# Antibody Fv design against a bacterial YdhG-like domain-containing protein

Target, a YdhG-like domain-containing protein: MTPPPPITDPGVAAVFQAYPEPLRERLLALRTLVYEAAPSPLTESLKWGQPAWRRTDGRGTTVRLDALKGVDGGHALYVHCQTSLVDTFRGLYGDQLRFEGDRAILLSLDQPAPREALAHCIGLALSYRT

Starting Fv, with VH and VL each numbered sequentially: VH: QVQLVQSGAEVKKPGASVKVSCKASGYTSTDGATHWVRQAPGQGLEWMGRILFYIDYSKYAPRLQDRVTMTRDTSTSTVYMELSSLRSEDTAVYYCARAVTYKSYYWGQGTTVTVSS VL: DVVMTQSPLSLPVTLGQPASISCKSSQSLPAKYDFRSLNWFQQRPGQSPRRLIYEISNRDSGVPDRFSGSGSGTDFTLKISRVEAEDVGVYYCMQSLYTPRTFGQGTRLEIK

Computed backbone of the complex, before any changes:
């Protein structure tokens, strides 16, 4: 695996530093997976205070990660809610991944989430045509 | 077929340690936690702690944290629970348990540990 | 530690009749997102426990639809709509929000 780029945005770095362990390690591993799934170079920023990635060429949609406050070990991968992405994910991975509404893959440190399914969902979001 | 297979029964003297293994087979897993739960004879269930498989990180019940250690071996898909300074009240069946998917949860067959002088 | 209190502790039921088990927590278990931290387990005589219900009301894979869970806050209920002979065993609720995770003391279900 190729290591992901270092975090250069100070806001993104501060957000990752604030996550408690072991959730910080988990969310950094998911950041690595975002870069592994990317079809092209990504721009990393904050959106609504959350780490976010979109293709630098402006195509596709934004993927975000965050912890779920008040849920021990809870975290989520977010996609744009005005897309068909989560419906597509449910059709592909409803037996493996858990979803909320039209915007989220729900994750937990207790419950496994397959890396290949997550990578595929991330790639679909980053390649989504509006 | 998913299975959690635990090591065999153990008889120990007070002050000794015991190490119980829990080996997973029959599923593809990239993350998740294995929990350890014990049941003293005729009693209910007591959560002892959990270990994350892909991150070497454990969280223990506070009243056991000074005596329990959980480890894992990623090459064999095995987790271990070690309980030290055994007392007669540690006599119990020890179970490992984990989710395989968010809606599928499995328990090992249990390991009887008897602590007697 | 969060104390989980079940009632009744002993529950004799006639075959084909409904059964209901109460579980009360000493602290609120608020629902956040879809993560709800109350689970139900069944232990048949001489067997390992089996999860029936996760997150208050969701049946685990392979659990018959005669089992249902409900509740919020501090009050939770497991219901069996029509008790079958295979339902004999001890039922435990468990909260998974606070450390340590804690079980109720168990409800023994028996056929009259």
């Amino acid at each position: 695996m190729t290591p992901p780029p270092p975090i250069t945005d100070p806001g993104v770095a501060a957000v990752f530093q604030a996550y408690p362990e072991p959730l910080r390690e988990r969310l950094l591993a998911l950041r690595t997976l975002v870069y592994e799934a990317a079809p092209s170079p990504l721009t990393e920023s904050l959106k609504w205070g959350q780490p976010a990635w979109r293709r630098t060429d402006g195509r596709g949609t934004t993927v975000r990660l965050d912890a779920l406050k008040g849920v021990d070990g809870g975290h989520a991968l977010y996609v744009h809610c005005q897309t068909s992405l989560v419906d597509t994910f449910r059709g592909l991975y409803g037996d493996q991944l858990r979803f909320e509404g039209d915007r989220a893959i729900l994750l937990s440190l207790d419950q496994p989430a397959p890396r290949e399914a997550l990578a595929h969902c991330i790639g679909l979001a980053l390649s989504y045509r509006t | 077929q998913v299975q959690l297979v635990q090591s065999g029964a153990e008889v120990k003297k007070p002050g000794a340690s015991v190490k119980v293994s829990c080996k997973a087979s029959g599923y593809t897993s990239t993350d998740g936690a294995t929990h350890w739960v014990r049941q003293a004879p005729g009693q209910g269930l007591e959560w002892m702690g959990r270990i994350l498989f892909y991150i070497d990180y454990s969280k223990y019940a506070p009243r056991l944290q000074d005596r329990v250690t959980m480890t894992r071996d990623t090459s064999t898909s095995t987790v271990y629970m070690e309980l030290s300074s055994l007392r007669s009240e540690d006599t119990a069946v020890y179970y490992c348990a984990r989710a395989v998917t968010y809606k599928s949860y499995y328990w090992g067959q249990g390991t009887t540990v008897t602590v007697s002088s | 530690d969060v104390v989980m209190t079940q009632s009744p502790l002993s529950l004799p039921v006639t075959l084909g009749q409904p059964a209901s088990i109460s579980c009360k927590s000493s602290q609120s278990l608020p629902a956040k997102y879809d993560f709800r931290s109350l689970n139900w387990f069944q232990q048949r005589p001489g067997q390992s426990p089996r999860r029936l219900i996760y997150e208050i009301s969701n049946r685990d894979s392979g659990v018959p639809d005669r089992f249902s869970g409900s509740g919020s806050g501090t009050d939770f209920t497991l219901k069996i709509s029509r008790v079958e002979a295979e339902d004999v065993g001890v039922y435990y609720c468990m909260q998974s929000l606070y450390t340590p995770r804690t079980f109720g003391q168990g409800t023994r279900l028996e056929i009259k």

All structures and effects on binding described here are computed, not measured.

1. VH Tyr57 to Leu, together with VL Lys32 to Asp, is predicted to bind far worse than the starting design. Originally, VH Tyr57 rests against target Pro22 and VL Lys32 hydrogen-bonds to the backbone of target Lys69. The mutant cannot be placed reliably on the target, and neither change can be blamed alone. The starting design remains the current lead.

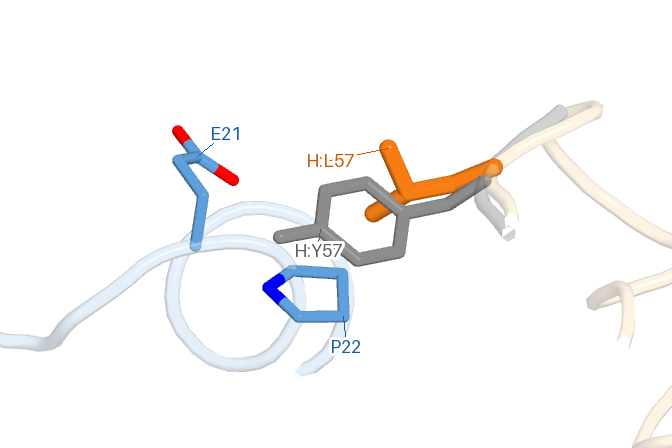
VH Tyr57 to Leu, overlaid on the starting pose near target Glu21 and Pro22, with the old side chain gray, the new one orange and target residues blue. The close-ups each come from a single predicted structure, whose polar contacts are dashed; a bond that most other predictions lack is treated as absent in the text.

2. VL Arg101 to Lys is predicted to leave binding about the same. The arginine forms a salt bridge with target Asp110, which the shorter lysine hardly reaches. New hydrogen bonds, from VL Tyr33 to the target Lys69 backbone and from VL Arg36 to target Ser108, may compensate. The change is not kept.

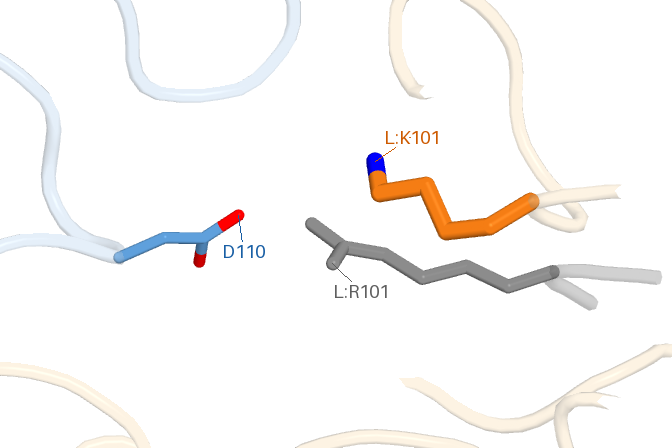
VL Arg101 to Lys beside target Asp110.

3. Changing VH Gly32 to Asn and VH Tyr57 to Val is predicted to destabilize the complex severely, and both are dropped. No dependable pose emerges. The glycine grazes target Leu109 through Pro112, where a side chain may not fit, while valine may cover target Pro22 less well than tyrosine. Either could be responsible.

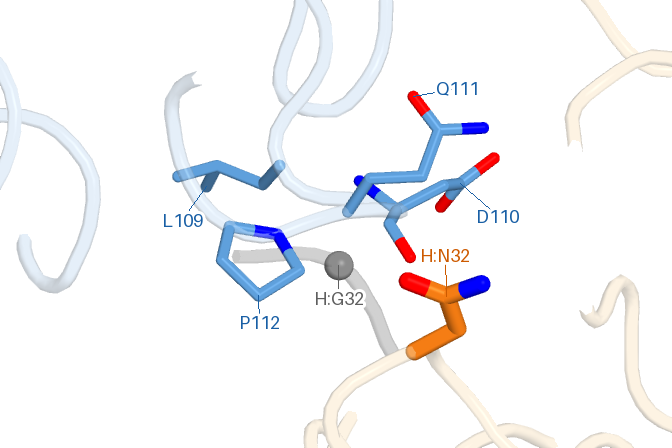
VH Gly32 to Asn beside target Leu109, Asp110, Gln111 and Pro112.

4. VH Leu52 to Trp is predicted to stabilize the complex. Like leucine, tryptophan lies against target Pro22 and Leu109, but it also hydrogen-bonds to the Leu109 backbone. An indole offers both a broad nonpolar face and an NH donor, which probably suits this site. Nearby, VH Ala33 gains a backbone hydrogen bond with target Leu109, although VH Lys59 loses its salt bridge to target Asp72. This mutant becomes the current lead.

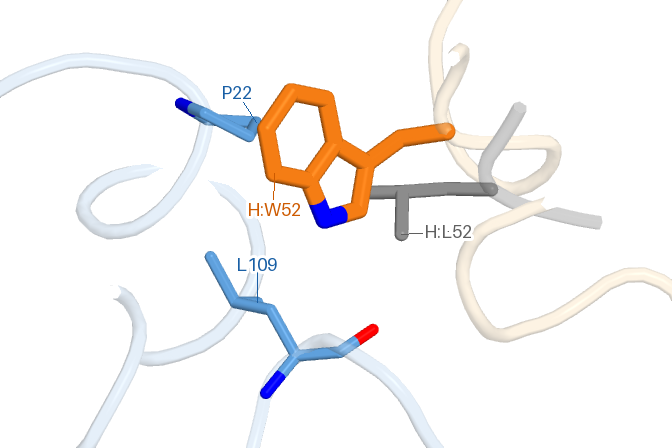
VH Leu52 to Trp beside target Pro22 and Leu109.

5. With VH Tyr102 changed to Ile, the Fv is predicted to bind worse than the current lead. Tyrosine lies along target Gln96, Leu97 and Arg98 and hydrogen-bonds to the Gly94 backbone. Isoleucine keeps only Gln96 and Arg98. Elsewhere, VH Ala33 loses its bond to target Leu109 and VL Asp34 its contact with target Glu100, so the cost may not be purely local. Tyrosine stays.

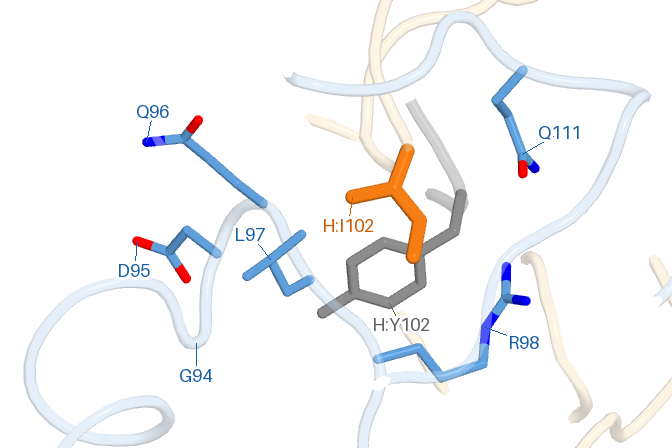
VH Tyr102 to Ile beside target Gly94 through Arg98 and Gln111.

6. The mutant combining VH Trp52 to Ile and VL Ser96 to Gly is predicted to bind far worse and is set aside. Its placement is uncertain. Isoleucine cannot supply the indole's hydrogen bond to target Leu109, a plausible cost. The serine only brushes target Asp72, but glycine could loosen its loop, so the cause stays open.

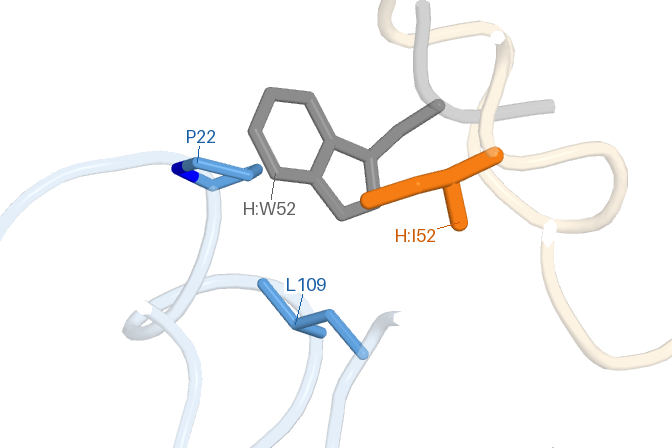
VH Trp52 to Ile beside target Pro22 and Leu109.

7. VH Asp31 to Lys is predicted to destabilize the complex greatly. The aspartate forms a salt bridge with target Arg26, touches Pro112 and hydrogen-bonds to the Ala113 backbone. The mutant has no trustworthy pose, but lysine would probably face a like charge and cannot accept a hydrogen bond as a carboxylate does. The current lead keeps aspartate.

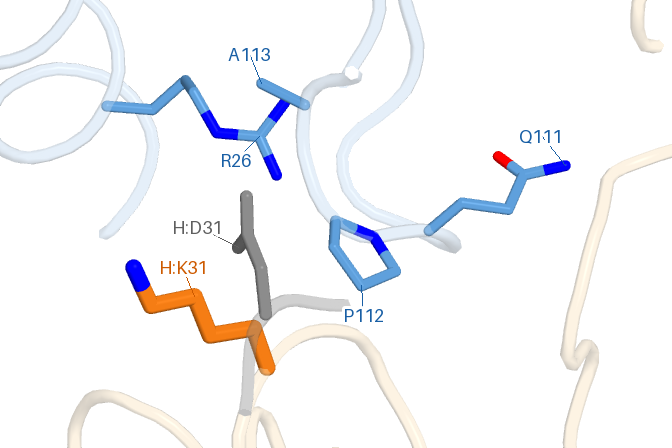
VH Asp31 to Lys beside target Arg26, Pro112 and Ala113.

8. Pairing VH His35 to Tyr with VH Tyr102 to Asn gives a mutant predicted to bind much worse. In the current lead, the histidine hydrogen-bonds to target Asp110 and the tyrosine lies along the target loop leading into Arg98. Crowding at the first site or lost coverage at the second could matter, but no reliable pose is available to check. Neither change is kept.

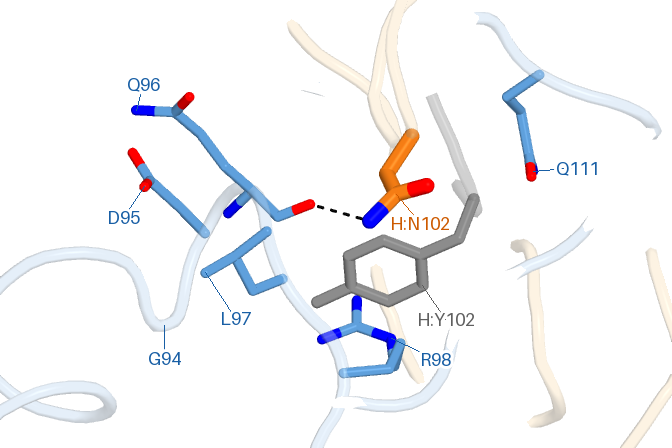
VH Tyr102 to Asn beside target Gly94 through Arg98 and Gln111.

9. VL Asp34 to Leu is predicted to destabilize the complex and is not adopted. Aspartate makes a backbone hydrogen bond to target Arg98 and sits against Glu100. Leucine instead leans on target Arg98 and Leu106, without that bond. The added nonpolar contact apparently does not repay the loss at this charged edge.

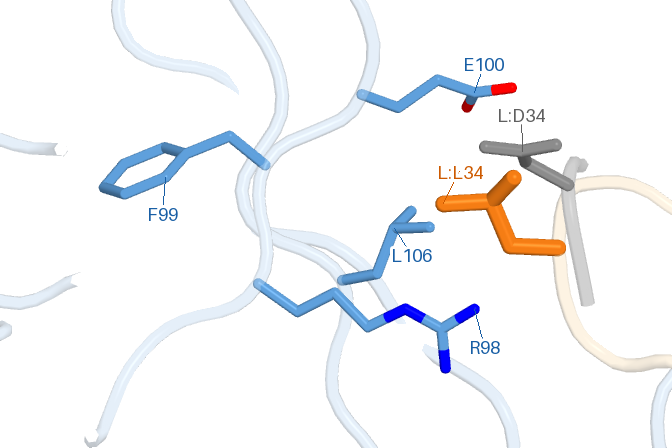
VL Asp34 to Leu beside target Arg98, Glu100 and Leu106.

10. With VH Thr30 changed to Asp and VH Ile55 to Tyr, the Fv is predicted to bind better. Isoleucine touches target Pro22 and Glu25. Tyrosine keeps both and extends to target Arg26, adding packing and a hydrogen bond. VH position 30 makes no lasting target contact in either form. The contacts point toward the tyrosine, but its effect is not separated from the aspartate's. Both changes enter the current lead.

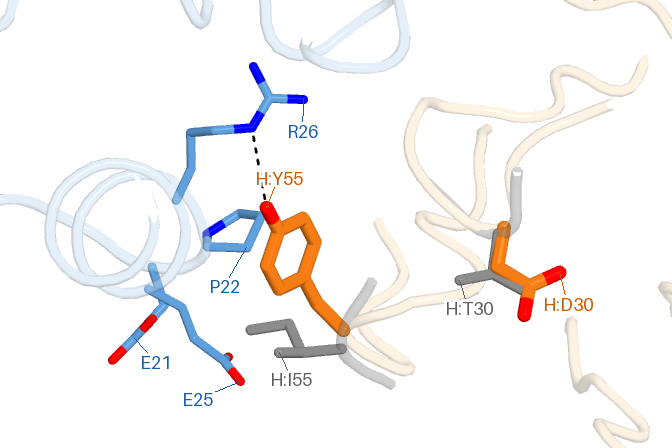
VH Ile55 to Tyr and VH Thr30 to Asp, with target Pro22, Glu25 and Arg26.

11. VH Trp52 to Leu, together with VH Thr101 to Asn, is predicted to bind worse. Leucine still meets target Pro22 and Leu109 but lacks the hydrogen bond to the Leu109 backbone. VH position 101 skims target Asp95 and Gln111 before the change, and only Gln111 after. The result agrees with mutant 4, though asparagine may contribute. The current lead stands.

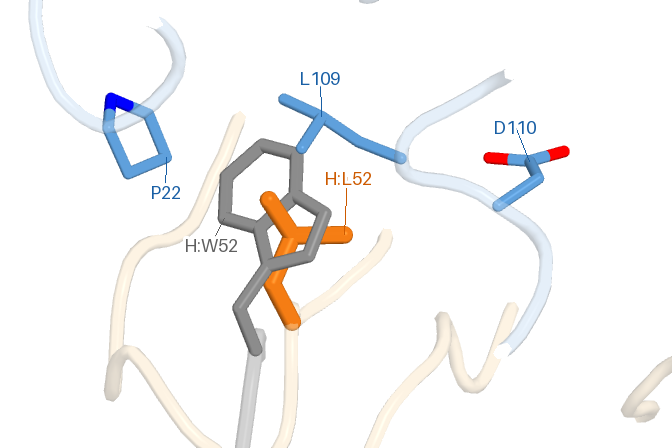
VH Trp52 to Leu beside target Pro22, Leu109 and Asp110.

12. VH Arg98 to Lys is predicted to stabilize the complex. Arginine only grazes target Pro112, and lysine has no persistent target contact, so direct interactions do not explain the gain. The backbone hydrogen bond between VH Ala33 and target Leu109, lost in mutant 10, returns, suggesting an indirect effect on how the loops settle. This mutant becomes the current lead.

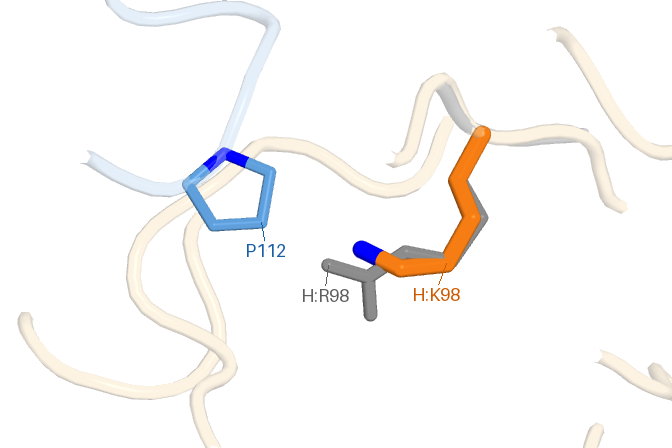
VH Arg98 to Lys near target Pro112.

13. Changing VH Ala99 to His and VH Tyr102 to Ile is predicted to destabilize the complex severely. Alanine touches target Gln111, and the larger histidine also meets Asp110. Isoleucine contacts target Arg98 and Gln111 but gives up Gly94, Gln96 and Leu97. Backbone hydrogen bonds from VH Asp31 to target Arg26 and from VH Ala33 to target Leu109 also disappear, suggesting that CDR-H1 shifts. Both changes are dropped.

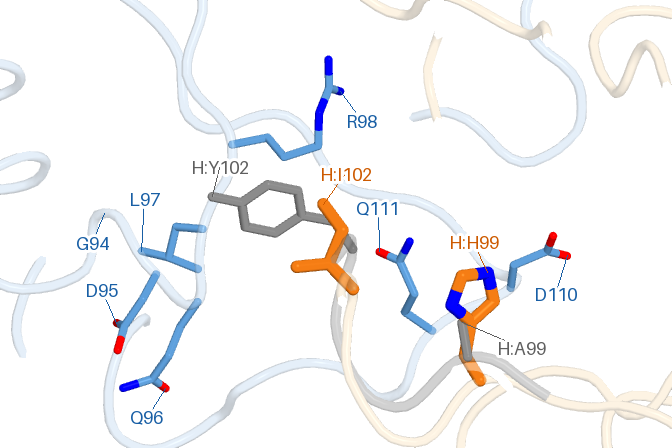
VH Tyr102 to Ile and VH Ala99 to His, with target Gly94 through Arg98, Asp110 and Gln111.

14. The mutant carrying VH Asp31 to Trp and VH Trp52 to Leu is predicted to bind far worse and is discarded. The new tryptophan spreads over target Arg26, Leu30, Ala113 and Arg115 but forfeits the Arg26 salt bridge and the Ala113 hydrogen bond. Leucine again lacks the bond to target Leu109. Extra packing seems a poor substitute for these polar contacts, though each change's share is unknown.

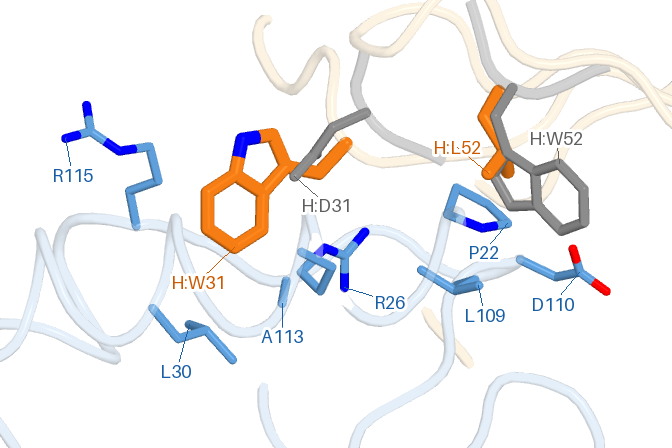
VH Asp31 to Trp and VH Trp52 to Leu, with target Pro22, Arg26, Leu109 and Ala113.

15. VH Tyr57 to Trp is predicted to bind much worse. Both rings rest on target Glu21 and Pro22, so local contacts do not explain the drop. The backbone hydrogen bonds from VH Asp31 to target Arg26 and from VH Ala33 to target Leu109 are lost, perhaps because the bulkier ring alters how VH sits. The current lead keeps tyrosine.

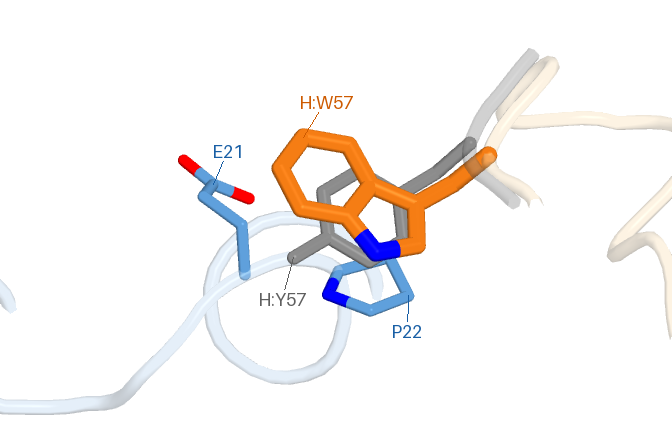
VH Tyr57 to Trp beside target Glu21 and Pro22.

16. VH Tyr102 to Ile, now made alone on the current lead, leaves predicted binding about unchanged and is not kept. As in mutant 5, isoleucine retains target Gln96 and Arg98 while losing Gly94 and Leu97, so the cost of this change seems to depend on the rest of the Fv. The comparison also implicates VH His99, alone or in combination with the isoleucine, in mutant 13's large drop.

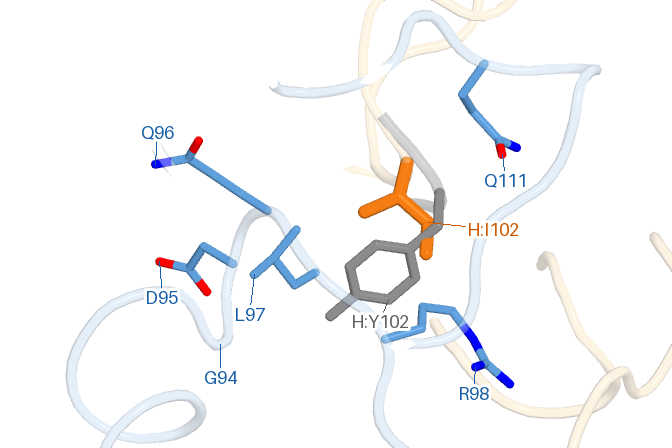
VH Tyr102 to Ile with target Gly94 through Arg98 and Gln111.

The best design overall is mutant 12, which is predicted to bind far better than the start and has a confidently modelled interface. It carries VH Thr30 to Asp, VH Leu52 to Trp, VH Ile55 to Tyr and VH Arg98 to Lys.

Final sequence: VH: QVQLVQSGAEVKKPGASVKVSCKASGYTSDDGATHWVRQAPGQGLEWMGRIWFYYDYSKYAPRLQDRVTMTRDTSTSTVYMELSSLRSEDTAVYYCAKAVTYKSYYWGQGTTVTVSS VL: DVVMTQSPLSLPVTLGQPASISCKSSQSLPAKYDFRSLNWFQQRPGQSPRRLIYEISNRDSGVPDRFSGSGSGTDFTLKISRVEAEDVGVYYCMQSLYTPRTFGQGTRLEIK

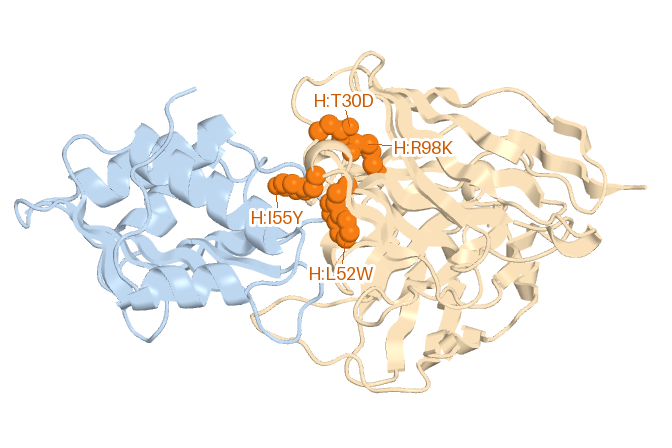
The final complex, with the target pale blue, the binder pale orange and side chains that differ from the start as orange spheres.

Against this target, the predictions favor aromatic CDR-H2 residues around target Pro22, especially ones that also form hydrogen bonds. VH Trp52, bonded to the target Leu109 backbone, has the clearest support. VH Tyr55 reaches target Arg26, though it is tested only alongside VH Asp30, and VH Tyr57 covers target Glu21 and Pro22. In CDR-H1, they favor an acidic VH Asp31 facing target Arg26, with the VH Ala33 backbone paired to target Leu109 and Asp110. Lysine is preferred to arginine at VH position 98, probably indirectly.

Elsewhere in the modelled interface, polar and charged side chains meet the target's charges: VH His35 and VL Arg101 at Asp110, VH Arg50 at Asp72, VH Lys103 at Asp95, and VL Glu55 at Arg98. The rings of VL Tyr33 and VL Phe35 cover target Leu68 and Val71. Lysine is tolerated at VL position 101 in the starting design, while tyrosine is the safer choice at VH position 102.

The predictions argue against a positive charge at VH position 31, tryptophan at VH position 57, leucine at VL position 34 and probably added bulk at VH position 99. More generally, they disfavor giving up a salt bridge or hydrogen bond merely to gain packing.